The target is a DOD-type homing endonuclease domain-containing protein from the Patescibacteria group.

Target sequence: MAYVLGFFIADGSMTVNPRGSKYLDFHITDGDLLFKIREVLNSNHKIGEKVLPHQKKVYRLQIGSKKMFSDLLKLGVKPRKTGHEIMPDVPNNCFRNFLRGYFDGDGNVWCGYSHKKNHSQPILTLVTVFTSKGEYFLRSIKRLLTERLELKGGIGYHSRAYRLNYSVVDSIKLYTFMYQDLMNDLFLARKKKVFEEFIKIRGPVV

Starting antibody Fv, numbered sequentially along each chain: VH: QVQLVQSGAELKKPGSSVKVSCKASGYTLTWDVINWVKQAPGQGLEWIGRISAYFDIAHYNQDFKDKATLTVDKSTNTAYMELSSLRSEDTAVYYCARFSIGGRDDWGQGTLVTVSS VL: DIQMTQSPSTLSASVGDRVTITCKASENIYQFLSWYQQKPGKAPKLLIYGANILETGVPSRFSGSGSGTDFTLTISSLQPDDFATYYCGQSDDLPYTFGQGTKVEVK

Predicted structure:
């Protein structure tokens, strides 16, 4: 449930129709993950498919639940995204699952060669990014990661969002934290693979 | 629902040590962070440190680094703070507390430690 | 260390008054500011966190405002239960630090 909460905060939305009915909406380009989320929520709602411009597919799951809607409100999750979101109170043993869910929704990881002026050849690098329109929410994530994992991230603002960035050493720590000893398949495989391909080429940090 | 219950008042002589306990009910202390706060008589609040057993990390205020030792006993769901080399200025009420970024603070009732020559 | 300075140190007020307490941080703490109420012989009680978010069960006459370095706690209409000492505290950076307190007492 902590994974789904993190993912919902990133890519979900809460809606109220004109009749007062309350819905949770999930939108993602990875349909397989959305089926797993539906199973975790014990839902039989249909997952829709929509093809956007440039043939991008988006999958949608909509769940009507007054109880889930109310529970999210108690956690500080609001129907309208205002950029004033708060970090919910997540127990330490659930924090890794919450973070992985948020990362799969609004995070990104990049592995590629970067040219440094001190070096004649490009260096393979790994960068992990968390994105939010809410500065307070993202700084809360940064505080938790600094205090619990001793990570050294930086927050910048561009393209109308805040971005928390981590370099190679911290990205490997994030990989270990989010994925080590994971007993389920509740993750985006394409993002997990980026970390694993970097580790395959350069080896794990000792 | 959530409750932090501290051990009773202590009367100590200078140079001795004391171990204050903080037992949690309503949640698993091992999976959370416990802070300790000092309040000397008639004074404000001073943060001593915090401990996370799950992440195996503790942080101390520099002023208490050589004074306080924080531990957690997972089997009894109890946090401890040991104060060493007690002096008269260590006379205070000591609180254990759960601080949360997402709201919900829980505070123990406090433990009075009196250091008397 | 981030120094927290409250004003005033003591405030005399009557039931029904609007009470304002200020707290100033020596550095930018964004919204990582909490307000606490403490009565004699009791542990502090959280009123407001994230500078302006009311804790569950706290009366709506309490409100918080500010960000960065300047913060304000407001009690819109003081009640008999509100005579207490109030503290601000920051959780932006270690060590966590508190203001020196503001005692609100009967005029």
């Amino acid at each position: 449930m902590a994974y789904v909460l993190g993912f919902f905060i990133a890519d979900g939305s809460m809606t109220v129709n004109p009749r007062g009915s309350k819905y949770l909406d999930f939108h993602i380009t990875d349909g397989d993950l959305l089926f797993k989320i539906r199973e975790v929520l014990n839902s039989n709602h249909k997952i829709g498919e929509k093809v956007l411009p440039h043939q991008k597919k988006v999958y949608r799951l909509q769940i009507g639940s007054k109880k889930m809607f109310s529970d999210l409100l108690k956690l500080g999750v609001k129907p309208r995204k205002t950029g004033h979101e708060i970090m919910p109170d997540v127990p330490n043993n659930c924090f890794r699952n919450f973070l992985r869910g948020y990362f799969d929704g609004d995070g990104n990881v990049w592995c590629g060669y970067s040219h440094k002026k001190n070096h004649s050849q490009p260096i393979l690098t790994l960068v992990t990014v968390f994105t939010s329109k809410g500065e307070y929410f993202l700084r809360s994530i940064k505080r938790l990661l600094t205090e619990r994992l001793e990570l050294k991230g930086g927050i910048g603002y561009h393209s109308r969002a805040y971005r928390l960035n981590y370099s190679v050493v911290d990205s490997i720590k994030l990989y270990t934290f989010m994925y080590q000893d994971l007993m389920n398949d509740l993750f985006l495989a394409r993002k997990k693979k980026v970390f694993e391909e970097f580790i395959k080429i350069r080896g794990p940090v000792v | 629902q959530v409750q932090l219950v501290q051990s009773g008042a202590e009367l100590k002589k200078p140079g001795s040590s004391v171990k204050v306990s903080c037992k949690a009910s309503g949640y698993t202390l091992t999976w959370d962070v416990i802070n300790w706060v000092k309040q000397a008589p008639g004074q404000g609040l001073e943060w001593i440190g915090r401990i996370s057993a799950y992440f195996d990390i503790a942080h101390y205020n520099q002023d208490f680094k050589d004074k306080a030792t924080l531990t957690v006993d997972k089997s009894t769901n109890t946090a401890y703070m040991e104060l060493s080399s007690l002096r008269s200025e260590d006379t205070a009420v000591y609180y254990c507390a759960r601080f949360s970024i997402g709201g919900r603070d829980d505070w123990g009732q406090g433990t009075l430690v009196t250091v008397s020559s | 260390d981030i120094q927290m300075t409250q004003s005033p140190s003591t405030l005399s007020a009557s039931v029904g008054d609007r009470v304002t307490i200020t707290c100033k941080a020596s550095e930018n703490i964004y919204q990582f500011l909490s307000w606490y109420q403490q009565k004699p012989g009791k542990a502090p009680k959280l009123l407001i966190y994230g500078a302006n978010i009311l804790e569950t069960g706290v009366p709506s006459r309490f409100s918080g405002s500010g960000s960065g370095t300047d913060f304000t706690l407001t009690i819109s209409s003081l009640q008999p239960d509100d005579f207490a000492t109030y503290y601000c505290g920051q959780s932006d950076d270690l060590p966590y630090t508190f203001g020196q307190g503001t005692k609100v007492e009967v005029k």

All structures and binding outcomes here come from computation, and none has been measured.

## Design 1: Heavy-chain 99

What does heavy-chain F99W do in CDR-H3?

Result: The predicted effect is strongly negative. F99 has no consistent target contact, and the variant has no reliable pose. The larger ring may crowd the antibody's own loop.

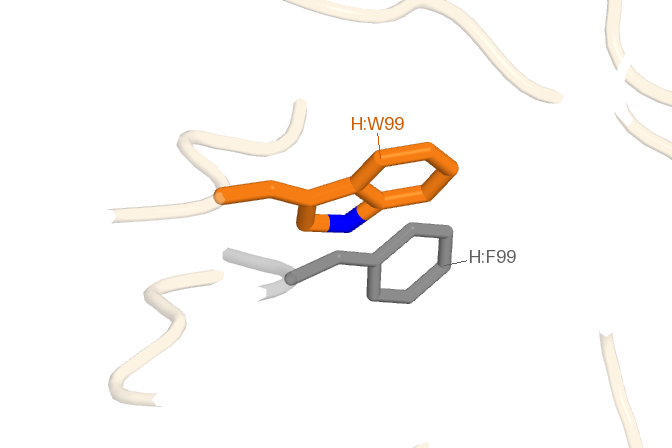
Heavy-chain F99W has no target residue near enough to draw; close-ups show old side chains in gray, new ones in orange and target residues in blue. Each close-up shows one of several predicted models, with close polar atoms joined by dashes; a bond that most other predictions lack is treated as absent in the text.

## Design 2: Both chains

How do heavy-chain W31Y and G103N fare with light-chain Y30D and L94Y?

Result: Predicted affinity decreases sharply. In the baseline, W31 hydrogen-bonds to target N92 through backbone atoms and rests against N93, while Y30 packs against and hydrogen-bonds to target R139. G103 and L94 make little or no contact. The variant cannot be placed confidently, so the cause stays open.

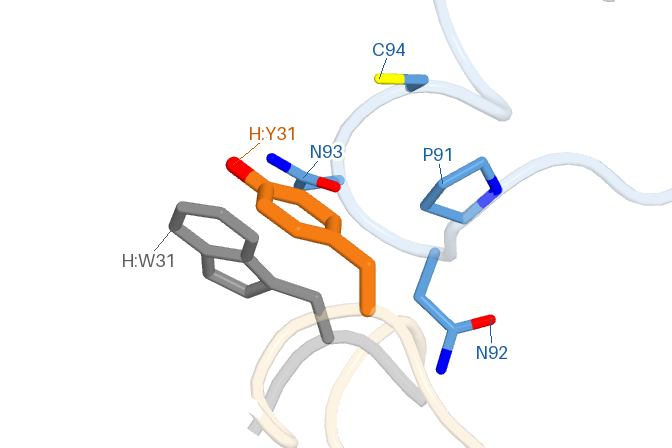
Heavy-chain W31Y, overlaid on the baseline pose, near target P91, N92, N93 and C94.

## Design 3: Heavy-chain 32 and 57

What about heavy-chain D32T and I57V?

Result: The pair is far inferior by the score. D32 only grazes target N92, and I57 leans on target E150. One substitution removes a charge and the other shortens a side chain, but with no dependable pose, these modest contacts leave the large drop unexplained.

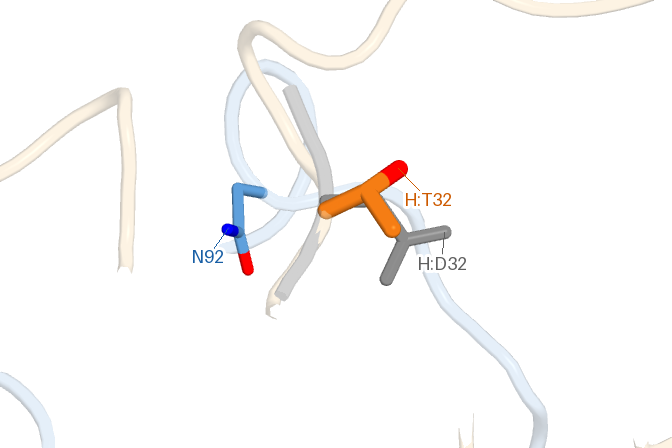
Heavy-chain D32T, overlaid on the baseline pose, beside target N92.

## Design 4: Light-chain tyrosines

What happens with light-chain Y30F and Y96F?

Result: Predicted affinity decreases steeply. Y30 hydrogen-bonds to target R139, and Y96 to target E147. Phenylalanine keeps each ring but lacks the hydroxyl. No convincing pose emerges, suggesting that at least one hydroxyl matters against this charged helix.

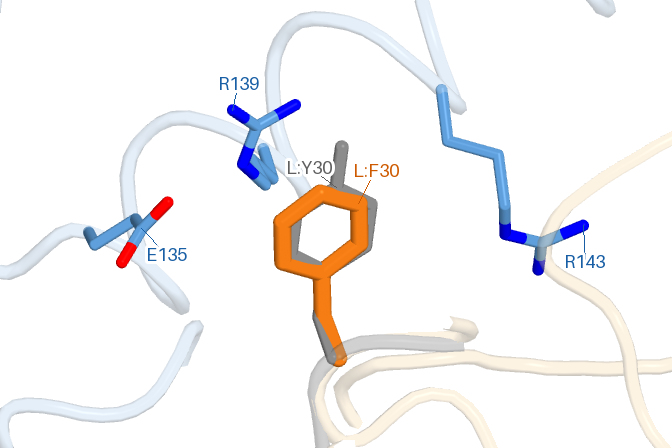
Light-chain Y30F with target E135, R139 and R143.

## Design 5: Heavy-chain 100 and 101

How does CDR-H3 respond to heavy-chain S100H and I101V?

Result: Predicted affinity increases, and this becomes the baseline. The pose shifts. S100 hydrogen-bonds to target D89, whereas H100 only brushes D89, N92 and R148. I101 lies against target M87 and L144; the smaller V101 packs with M87, V90, N92 and F95 and forms a backbone hydrogen bond to N92.

Heavy-chain W31 gains contacts with target R96 and R148, while heavy-chain S52 and Y54 let go of N92. The loop may sit more snugly, though neither substitution can be credited alone.

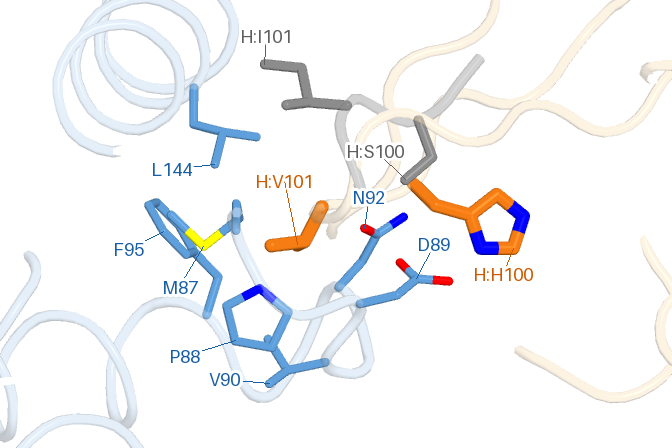
Heavy-chain S100H and I101V, with the old binder overlaid on the new pose, near target M87, D89, V90, N92, F95 and L144.

## Design 6: Ring exchanges and light-chain 53

What follows from heavy-chain W31Y and H100Y with light-chain Y30H and I53N?

Result: The predicted effect is negative. Y31 retains target N92 and N93 but loses W31's contacts with R96, R148 and F177. H30 keeps target R139 but not E135, and polar N53 hardly reaches target I86, which I53 packs against. Y100 gains packing on target D89 and a hydrogen bond to the V90 backbone, apparently too little to compensate.

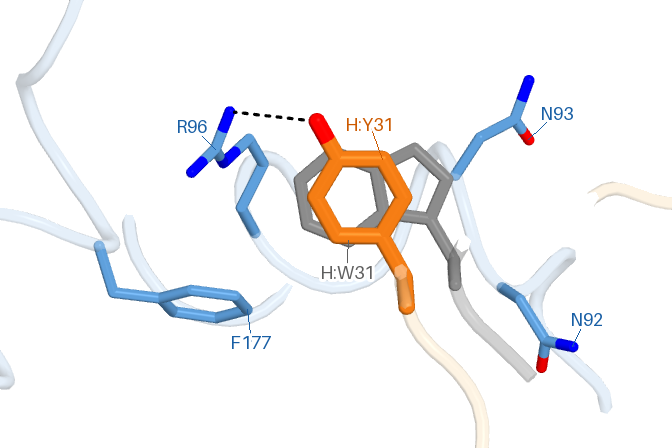
Heavy-chain W31Y with target N92, N93, R96 and F177.

## Design 7: Heavy-chain 52 and 102

Where do heavy-chain S52L and G102V lead?

Result: Predicted affinity decreases greatly. S52 sits lightly against target E147 and R148, and the G102 backbone hydrogen-bonds to target D89. The variant's pose is unresolved. Both substitutions add hydrophobic bulk near charged residues, and valine may also restrict a turn that glycine allows.

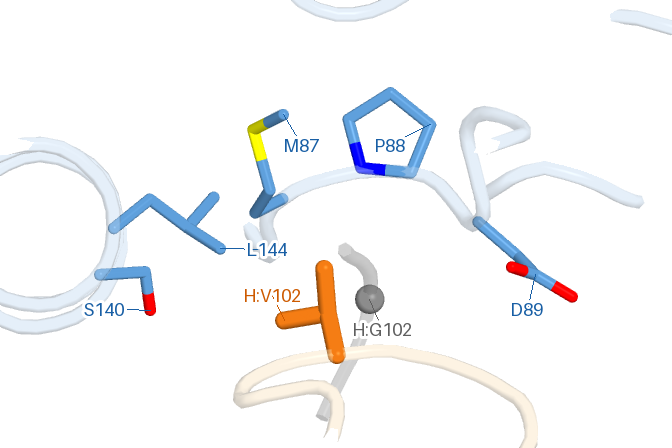
Heavy-chain G102V near target M87, P88, D89, S140 and L144.

## Design 8: Arginines and aromatics

How about heavy-chain R50N, F55Y and R104Y with light-chain Y96I?

Result: By the score, this design is much inferior. In the baseline, R104 forms a salt bridge with target D89, R50 packs against target E147, and Y96 grazes E147. F55 rests on target R148 and L149. Removing positive charges beside acidic residues is a plausible cost, but there is no trustworthy pose to confirm it.

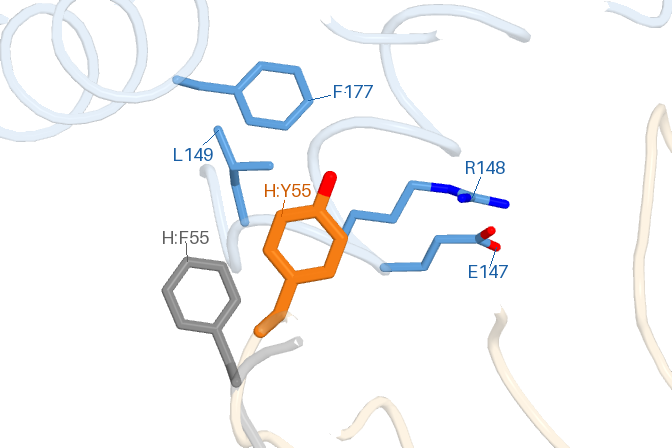
Heavy-chain F55Y, overlaid on the baseline pose, near target E147, R148, L149 and F177.

## Design 9: Heavy-chain 31

What does heavy-chain W31Y do alone?

Result: Predicted affinity decreases. Tyrosine preserves the backbone hydrogen bond to target R148 but loses tryptophan's packing on N92, N93, R96 and F177. Heavy-chain V101 also slips away from target V90 and its hydrogen bond to N92. With these neighbors, the broader ring seems to fill the site better.

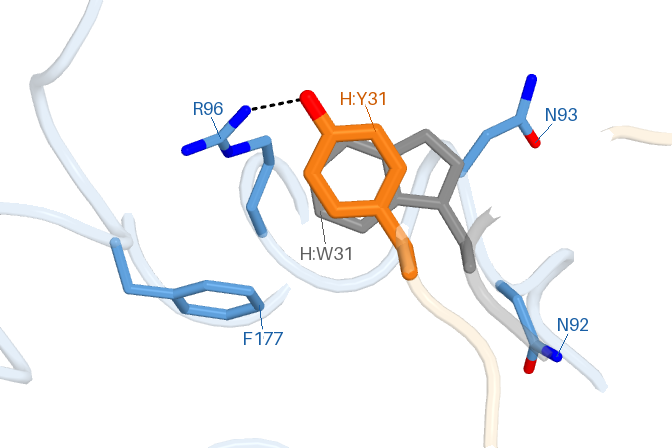
Heavy-chain W31Y beside target N92, N93, R96 and F177.

## Design 10: Three loops

What comes of heavy-chain W31S, V33H and F55E with light-chain D92Y?

Result: The predicted effect is heavily negative. The substitutions remove W31's broad ring, enlarge V33 against target E147 and R148, and put a charge where F55 meets target R148 and L149. D92 also gives up the carboxylate that pairs with target R143. No pose is reliable, and any of these could contribute.

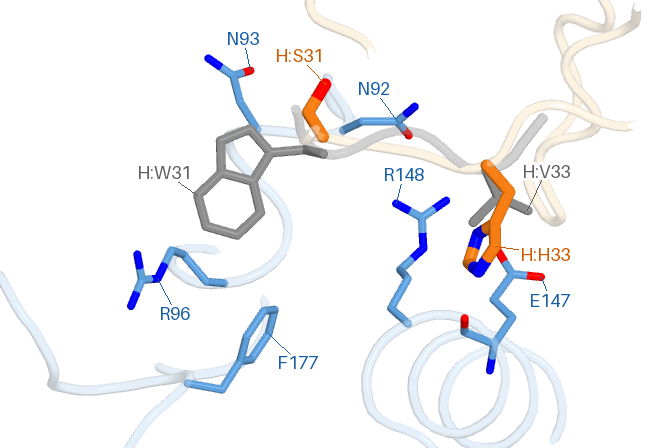
Heavy-chain W31S and V33H, overlaid on the baseline pose, near target N92, R96, E147, R148 and F177.

## Design 11: Lysine and larger side chains

How do heavy-chain W31K, F99Y and G102L combine with light-chain S91F?

Result: A large decrease in affinity is predicted. The baseline's F99 and G102 backbones hydrogen-bond to target N92 and D89, respectively, and S91 skims target R143. Added bulk could disturb these positions, while K31 would bring a positive charge near target R96. The pose is too uncertain to tell.

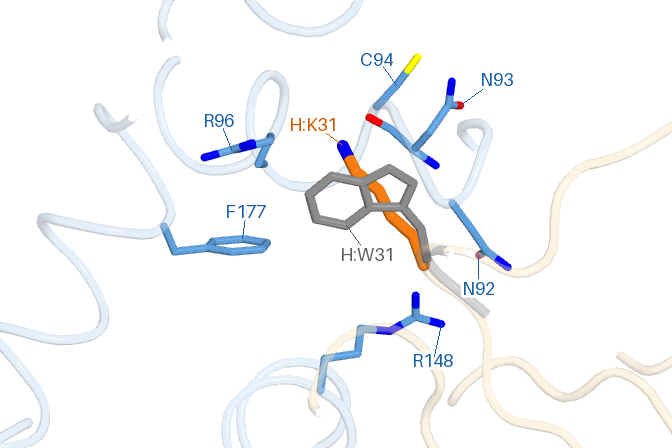
Heavy-chain W31K, overlaid on the baseline pose, near target N92, N93, R96, R148 and F177.

## Design 12: Similar sizes

What is the effect of heavy-chain F55M and V101T with light-chain Q31E and F32Y?

Result: The design is far inferior by the score. Y32 adds hydrogen bonds to target Y136, R139 and S140, and E31 keeps Q31's packing on Y136. M55 trades target R148 for E150. T101 touches target M87 and L144 but loses V90, N92 and F95, and heavy-chain G102 and R104 lose contacts with target D89. A polar threonine may suit this greasy patch poorly, and the extra hydrogen bonds do not rescue the design.

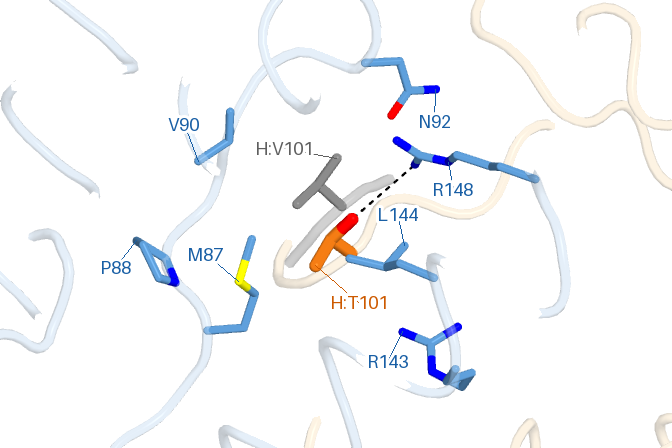
Heavy-chain V101T near target M87, V90, N92 and L144.

## Design 13: Charge changes

What happens with heavy-chain R50Y and light-chain Y30D?

Result: Predicted affinity decreases drastically. R50 lies against target E147, and Y30 spans target E135 and R139. Aspartate might pair with R139, but it lacks the ring and could repel E135, while Y50 removes the positive charge beside E147. Without a credible pose, these remain inferences.

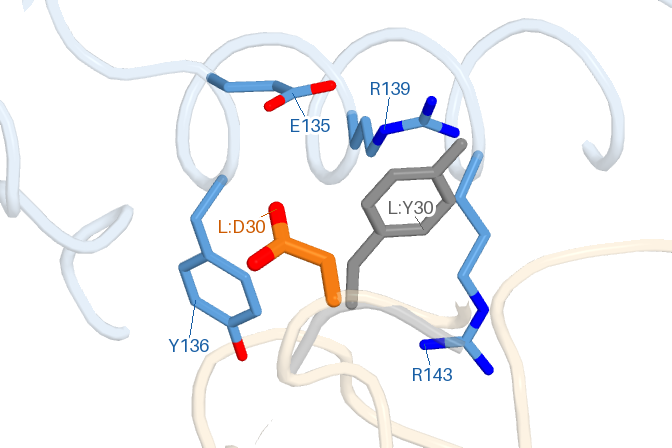
Light-chain Y30D with target E135, Y136, R139 and R143.

## Design 14: Redistributing bulk

How do heavy-chain W31S, F55Y and V101L perform with light-chain I53Y?

Result: The predicted effect is negative. The pose moves, and S31 contacts target P91 and the N92 backbone in place of W31's wider footprint. Y55 swaps target L149 for N92, and Y53 keeps target I86 while adding H84 and Y136. L101 leaves target M87, V90, N92 and F95 for S140 and L144, perhaps because it is too long for valine's niche.

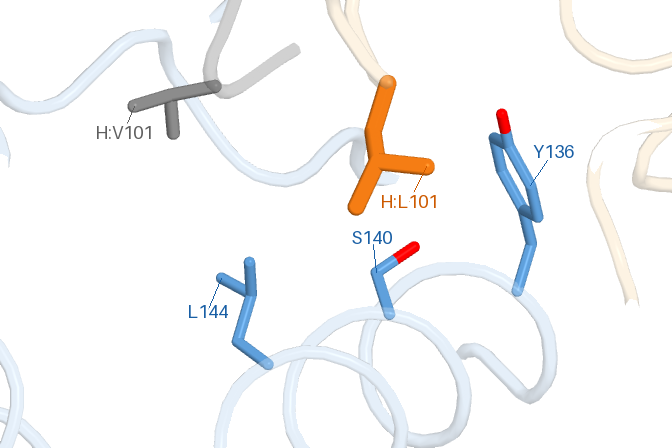
Heavy-chain V101L, with the old binder overlaid on the new pose, near target Y136, S140 and L144.

## Design 15: CDR-H2 and its neighbors

What about heavy-chain W31Y, F55I and I57K with light-chain S91T?

Result: This combination is superior by the score and becomes the baseline. K57 keeps I57's packing on target E150 and adds a salt bridge. I55 extends F55's coverage of target R148 and L149 to E150. Y31 packs on target N92, N93 and R96 and hydrogen-bonds to R96, losing R148 and F177, which heavy-chain S52 and Y54 now pack against. T91, like S91, scarcely meets target R143.

The gain comes despite heavy-chain V101 losing target V90 and N92. Since W31Y alone is unfavorable, its companions probably offset its cost or change its fit.

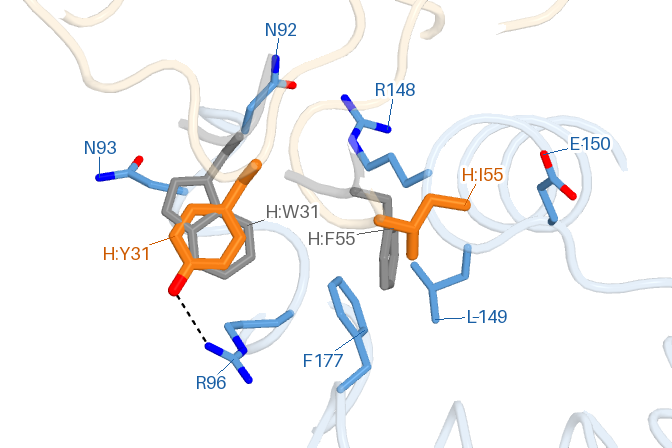
Heavy-chain W31Y and F55I near target N92, R96, R148, L149, E150 and F177.

## Design 16: Heavy-chain 99 again

What does heavy-chain F99G do?

Result: Predicted affinity increases, and the substitution is kept. F99 only grazes target E147 in the baseline, whereas the G99 backbone hydrogen-bonds to target N92. Heavy-chain V101 leaves target S140 and L144 and regains V90 and N92. Removing the ring may let CDR-H3 settle, consistent with the poor showing of the larger W99 and the design containing Y99.

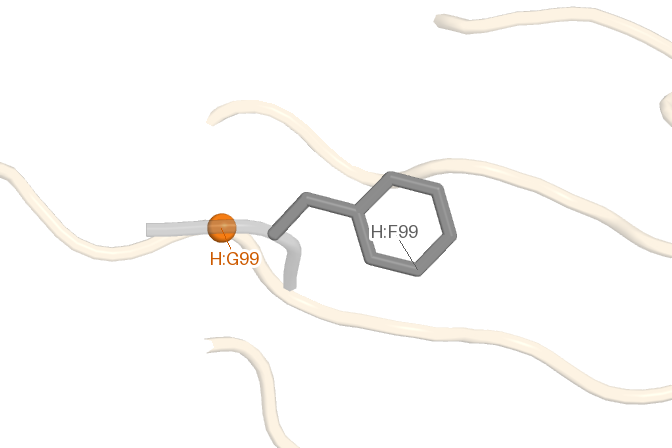
Heavy-chain F99G, with no target residue close enough to draw.

## What the predictions favor

Design 16 is the best overall, far superior to the start by the score, with a confidently modelled interface. It carries heavy-chain W31Y, F55I, I57K, F99G, S100H and I101V, plus light-chain S91T.

Final sequence: VH: QVQLVQSGAELKKPGSSVKVSCKASGYTLTYDVINWVKQAPGQGLEWIGRISAYIDKAHYNQDFKDKATLTVDKSTNTAYMELSSLRSEDTAVYYCARGHVGGRDDWGQGTLVTVSS VL: DIQMTQSPSTLSASVGDRVTITCKASENIYQFLSWYQQKPGKAPKLLIYGANILETGVPSRFSGSGSGTDFTLTISSLQPDDFATYYCGQTDDLPYTFGQGTKVEVK

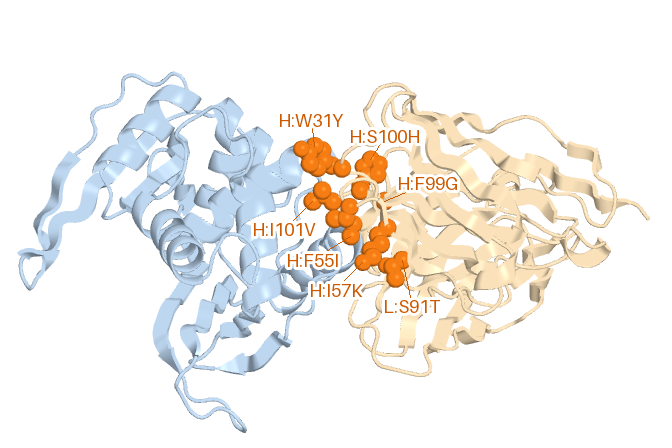
The final complex, with the target pale blue, the binder pale orange and side chains that differ from the start as orange spheres.

The predictions favor a compact CDR-H3 against target M87 through F95. That means glycine at heavy-chain 99, a small hydrophobic valine at 101, and backbone hydrogen bonds from 99 and 101 to N92 and from G102 to D89. Heavy-chain H100 and R104 also flank D89.

Heavy-chain 31 suits an aromatic against target N92, N93 and R96, with the choice of ring depending on its neighbors. Along target E147 to E150, the favored heavy chain offers small residues at 33 and 52, hydrophobic packing at 55, and positive side chains at 50 and 57, although K57 retains only packing in the final model. Light-chain Y30 and F32 lay rings across target E135 to R143, I53 covers target I86, and Y96 hydrogen-bonds to target E147.

The predictions argue against enlarging heavy-chain 99 or 102, making 101 longer or polar, removing the arginines beside acidic target residues, and replacing light-chain Y30 or Y96. Only the warning at 99 rests on a lone substitution; the others come from combinations and are less certain.